Client: My target is the EVE domain-containing protein from Palleronia: MTERQYWISVASKDHLDAAVESALVVFGPGRDSAAARPARGDWVASYAPAETMDRDTPVRRFVAMAQIDDDTPESRPVSDGGQAMSRRATYHHDRDADIYDLLNAFSFVTDRSHWGVHFHRSLFEVTKDDMLAIARAMGVDGRKL

The starting minibinder is: PSEADKFYIRIYEGALKRHRDFMARLKAMKASDNLYETVKEAIENARNHIAHYGRVVRRRAAQ

Consultant: All the structures and binding outcomes here are in silico predictions, not measurements.

Client: The first trial is A42P. What does the binder's A42 touch, and how does proline fare?

Consultant: A42, in helix 2, packs against target H120. The replacement is predicted to be deleterious, and no reliable bound pose emerges. Proline probably disturbs the helix where it meets the target. The starting design remains the template, meaning the best design so far.

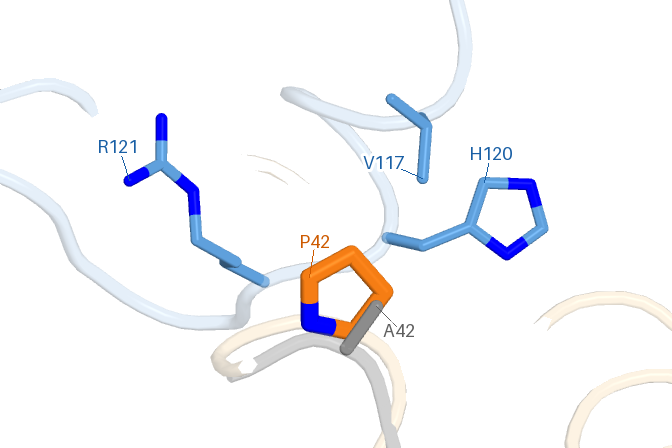
A42P overlaid on the template near target V117, H120 and R121, with the old side chain gray, the new one orange and target residues blue. The close-ups each come from a single predicted structure, whose polar contacts are dashed; a bond that most other predictions lack is treated as absent in the text.

Client: What about A42W, at that same contact with target H120?

Consultant: Predicted affinity is far lower, with no convincing pose. There is probably too little room for an indole ring.

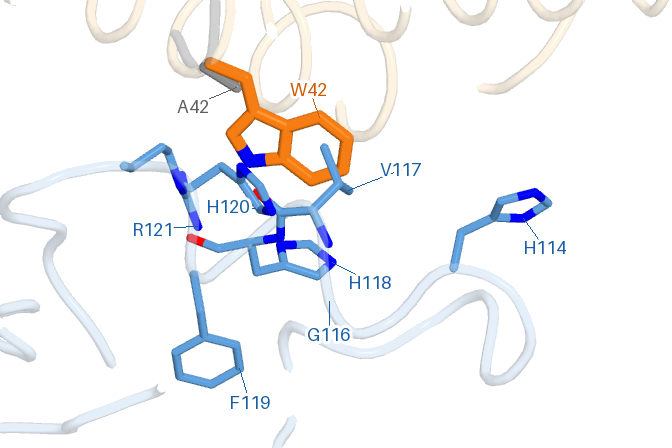
A42W overlaid on the template near target V117, H120 and R121.

Client: Next come L35F, E41I and R55I together, all in helix 2.

Consultant: The binder's L35 grazes target D111 and V117, E41 forms a salt bridge with target R121, and the binder's R55 has no steady contact. The combination badly underperforms in silico and yields no trustworthy pose. Losing the salt bridge is a plausible cause, but the effects cannot be separated.

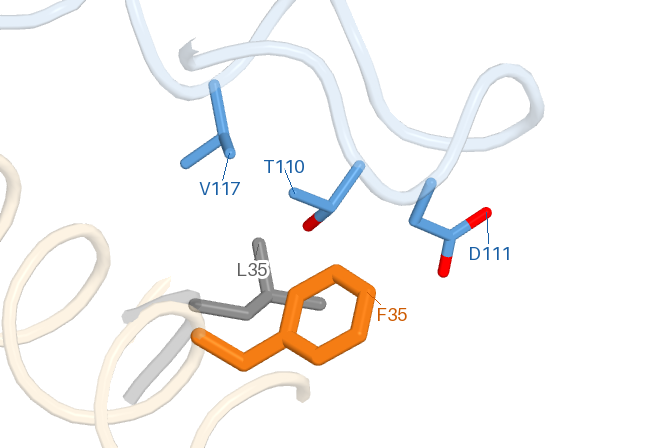
L35F overlaid on the template near target T110, D111 and V117.

Client: And Y8V, Y12I and E41A?

Consultant: In helix 1, Y8 rests on target M53 and Y12 brushes it, while E41 pairs with target R121. This set is predicted to impair binding severely, leaving the pose uncertain. Again the acid is gone, though shrinking the aromatic side chains could matter too.

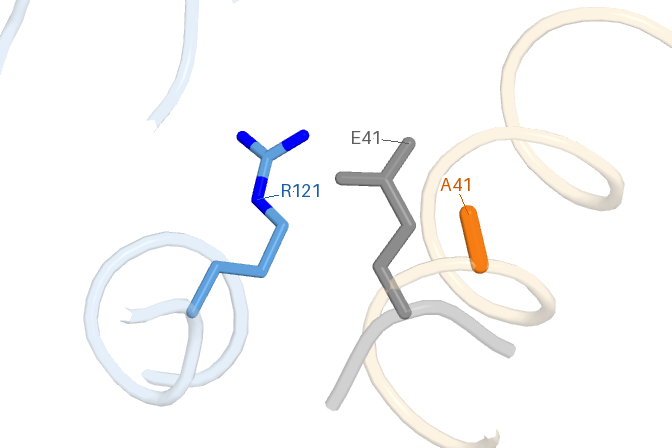
E41A overlaid on the template beside target R121.

Client: How do R25W, N34S and N48A fare?

Consultant: R25 in helix 1 and N48 in helix 2 have no steady contacts, and the loop residue N34 skims target F108, T110 and H118. The combination is predicted to be beneficial and becomes the template. W25 packs on target H114, A48 lightly touches target G30 and R31, and S34 makes no lasting contact. Tryptophan's broad ring against histidine may explain the gain, but this trial does not isolate it.

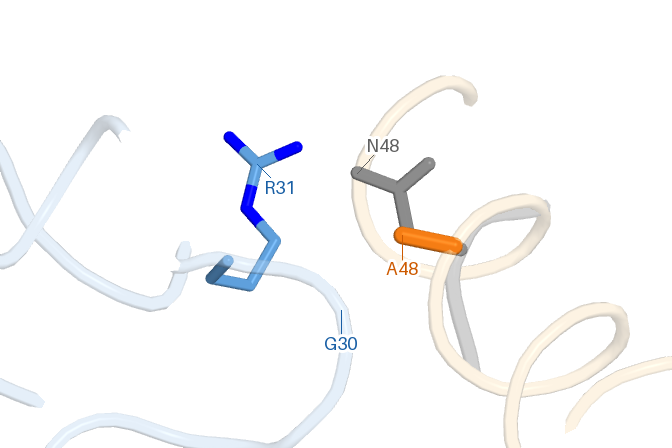
N48A beside target G30 and R31.

Client: What happens with L35I, T38Q and E41D?

Consultant: L35 lies loosely against target D111, V117 and H118, T38 nestles against target V117, H118 and R121, and E41 holds its salt bridge. Predicted affinity is much lower, and no dependable pose appears. Aspartate keeps the charge but may not reach target R121, while the longer glutamine may crowd its site. Any of the replacements could be responsible.

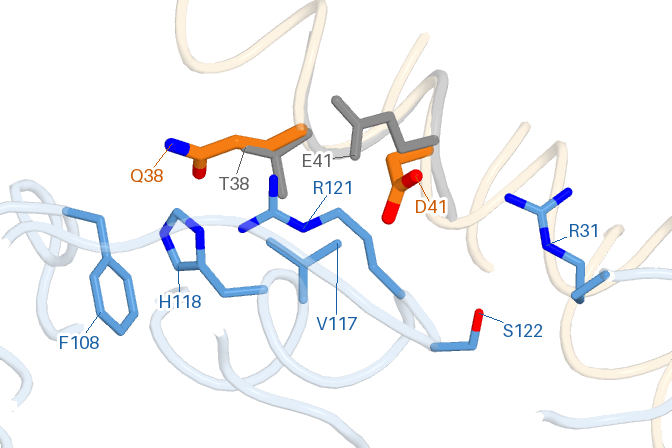
T38Q and E41D overlaid on the template near target V117, H118 and R121.

Client: Suppose A42, on target H120, becomes glutamine?

Consultant: A42Q is predicted to be strongly deleterious, without a credible pose. Glutamine is flexible and suits helices, so its size or polarity is the likelier problem.

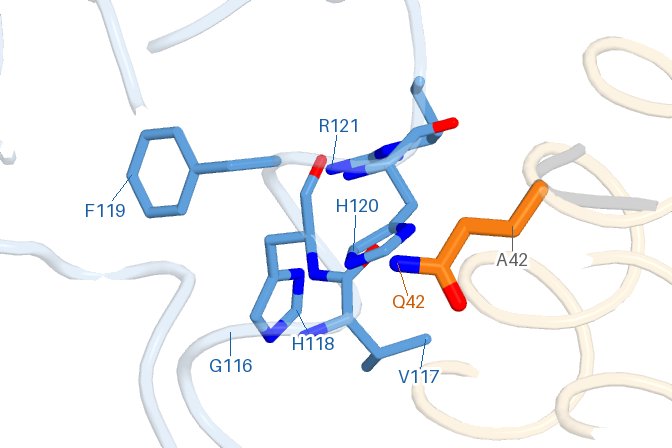
A42Q overlaid on the template near target V117, H120 and R121.

Client: What does K17Q do?

Consultant: K17, in helix 1, has no steady contact with the target. The variant outperforms the template in silico and takes its place. Q17 makes no contact either. Elsewhere, the binder's F22 gains packing on target V117, and its H19 loses a hydrogen bond to target H120. These shifts do not clearly explain the gain.

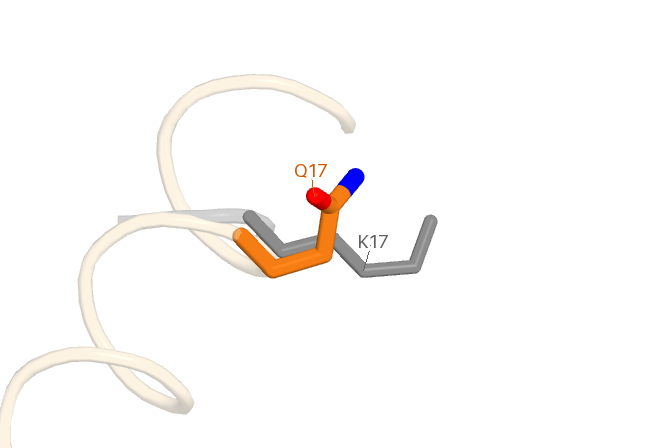
K17Q, with no target residue close enough to be drawn.

Client: And A42R, where alanine meets target H120?

Consultant: It is predicted to impair binding sharply, and the pose is unresolved. A long, positive side chain probably fits poorly in this tight spot, especially near target R121.

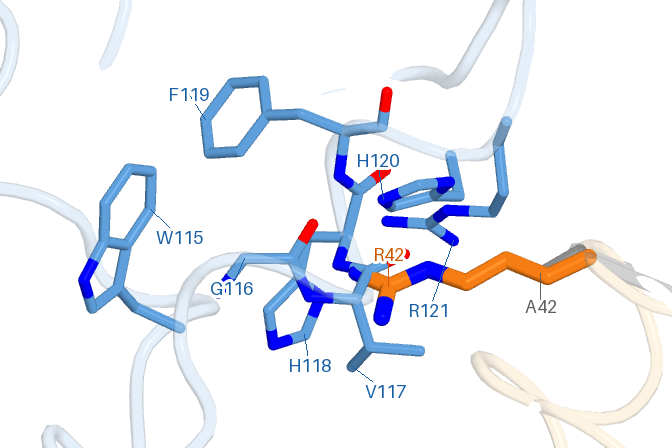
A42R overlaid on the template near target H120 and R121.

Client: How does A42S do against that same histidine?

Consultant: Predicted affinity is again far lower, with no reliable pose. Serine is barely larger than alanine, so bulk cannot be the whole story. Taken together, the replacements suggest that this position needs to be small, nonpolar and favorable to a helix.

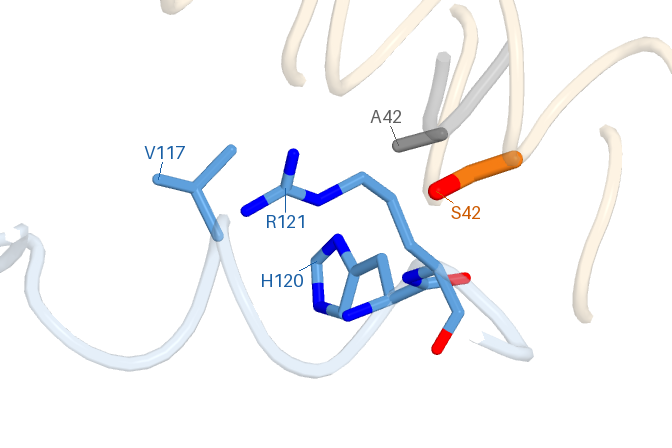
A42S near target V117, H120 and R121.

Client: What about Y12L, S34A and L35R?

Consultant: The existing contacts are all light: Y12 with target M53, S34 with target T110, and L35 with target D111, V117 and H118. The variant underperforms heavily in silico and finds no convincing pose. Arginine may be unwelcome beside target V117, although the other replacements could contribute.

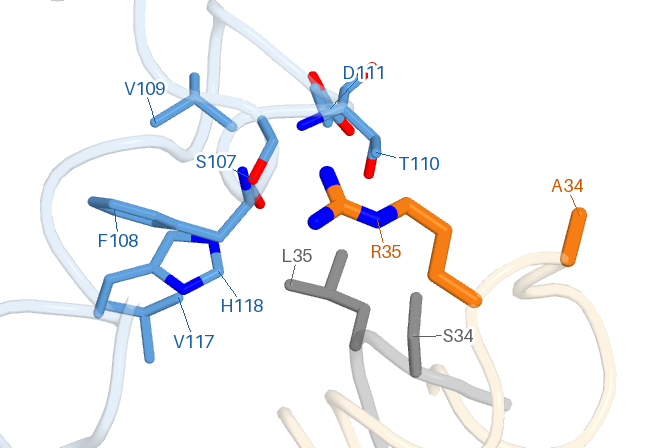
L35R and S34A overlaid on the template near target T110, D111 and V117.

Client: The next trial is F22K.

Consultant: F22, in helix 1, packs on target H114 and V117. The replacement is predicted to be highly deleterious, and the binder has no well-defined placement. Putting a charged chain where an aromatic ring sits probably costs nonpolar packing, against the target or within the binder.

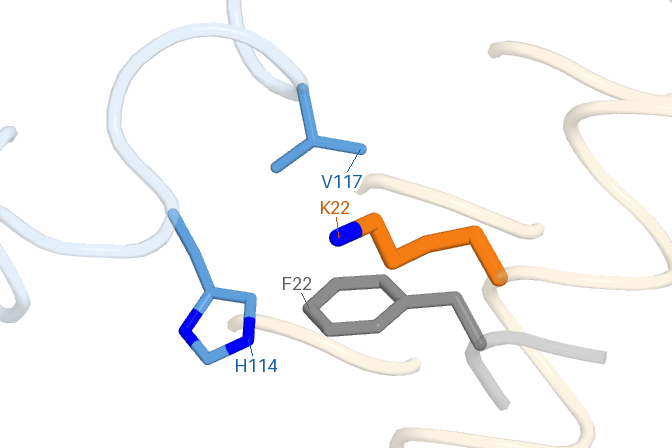
F22K beside target H114 and V117.

Client: And F7L?

Consultant: F7, early in helix 1, lies against target D54. Leucine is predicted to improve binding, so it enters the template. L7 only grazes target D54. The binder's H19 regains its hydrogen bond to target H120, and its R59 gains one to the backbone of target D80. Meanwhile, F22 loses target V117 and W25 loses target H114. The benefit may come from the binder settling differently.

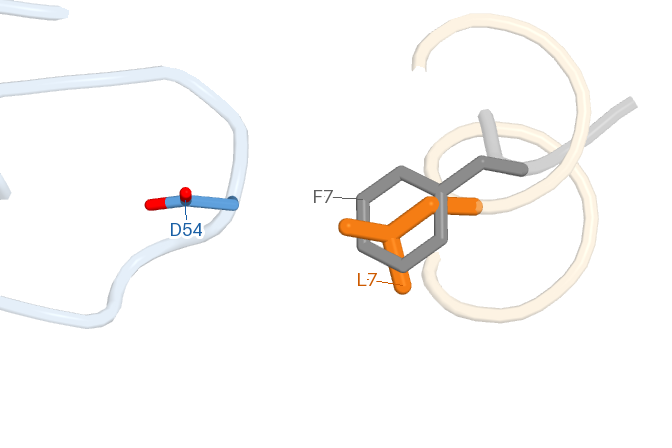
F7L beside target D54.

Client: What does V56I change?

Consultant: V56, late in helix 2, packs on target D80. The replacement is predicted to be neutral, and the template keeps valine. I56 has no steady contact, which suggests that this packing contributes little.

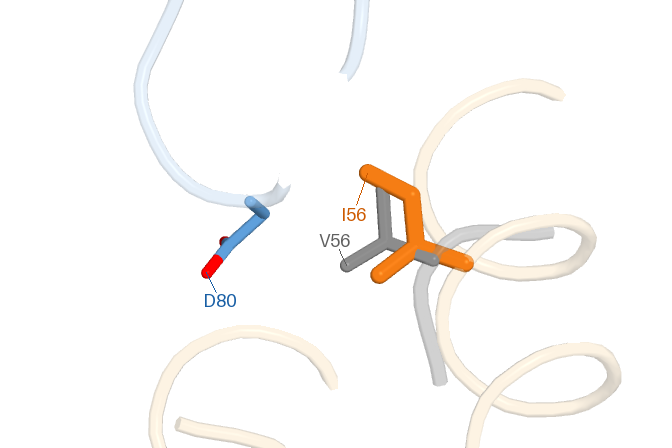
V56I near target D80.

Client: How about F22R, Y53F and R59F?

Consultant: F22 rests on target H114, Y53 in helix 2 covers target P29 and M53, and R59 hydrogen bonds to the backbone of target D80. Predicted affinity is much lower, with no trustworthy pose. F22R echoes F22K and might suffice to explain this, so the loss of Y53's hydroxyl or R59's hydrogen bond cannot be judged separately.

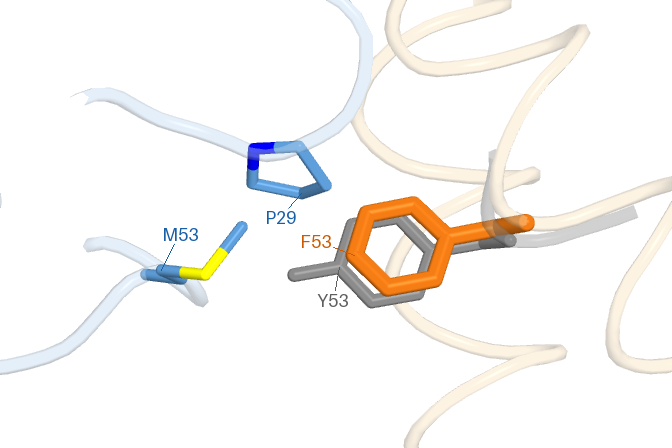
Y53F beside target P29 and M53.

Client: And L7F, H19E and A31P?

Consultant: L7 brushes target D54, H19 in helix 1 packs on and hydrogen bonds to target H120, and the loop residue A31 has no steady contact. This variant outperforms the template by a wide margin in silico and replaces it. The restored F7 packs on target T52 and D54, while E19 and P31 make no lasting contacts.

Helix 1 also engages differently. The binder's R10 forms a salt bridge with target D54, I11 packs on target M53, Y8 moves from target M53 to D80, and F22 leaves target H114. Since leucine is favored at position 7 in the earlier trial, phenylalanine alone is an unlikely explanation. Proline may stiffen the loop, or glutamate may encourage the shift, but neither is isolated.

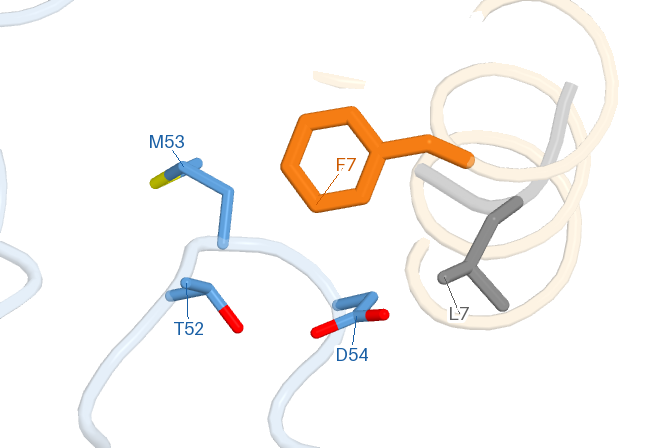
L7F near target T52, M53 and D54, with the old binder laid onto the new pose.

Client: Which design is best overall?

Consultant: That one, which carries K17Q, H19E, R25W, A31P, N34S and N48A. Its predicted affinity is far higher than the starting design's, and its interface is modelled with confidence.

Its sequence is: PSEADKFYIRIYEGALQRERDFMAWLKAMKPSDSLYETVKEAIENARAHIAHYGRVVRRRAAQ

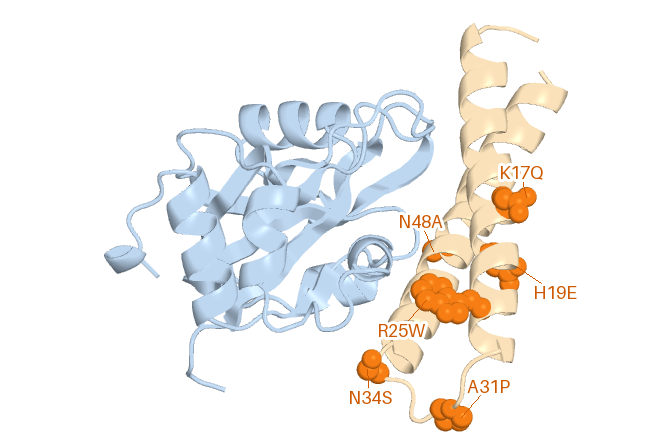
The final complex, with the target pale blue, the binder pale orange and side chains that differ from the start as orange spheres.

Client: So what does this target want from a binder?

Consultant: The predictions favor close packing against the target's stretch from H114 to R121. The clearest preferences are alanine at binder position 42, against target H120, and phenylalanine at 22, against target V117 and H120. Around them, nonpolar W25 and L35 cover target H114 and V117, compact T38 sits by target H118, E41 pairs with target R121, and N45 hydrogen bonds to the backbone of target H120. Support for these comes only from combined replacements or modelled contacts.

At the other end, the favored design places F7, I11 and Y53 along target T52 to D54, with R10 supplying a positive partner for target D54. The binder's Y8 and H52 meet target D80, and H52 and Y53 cover target P29.

The predictions argue against bulk, polarity or proline at 42, against a positive charge at 22 and, more tentatively, against shortening or neutralizing E41.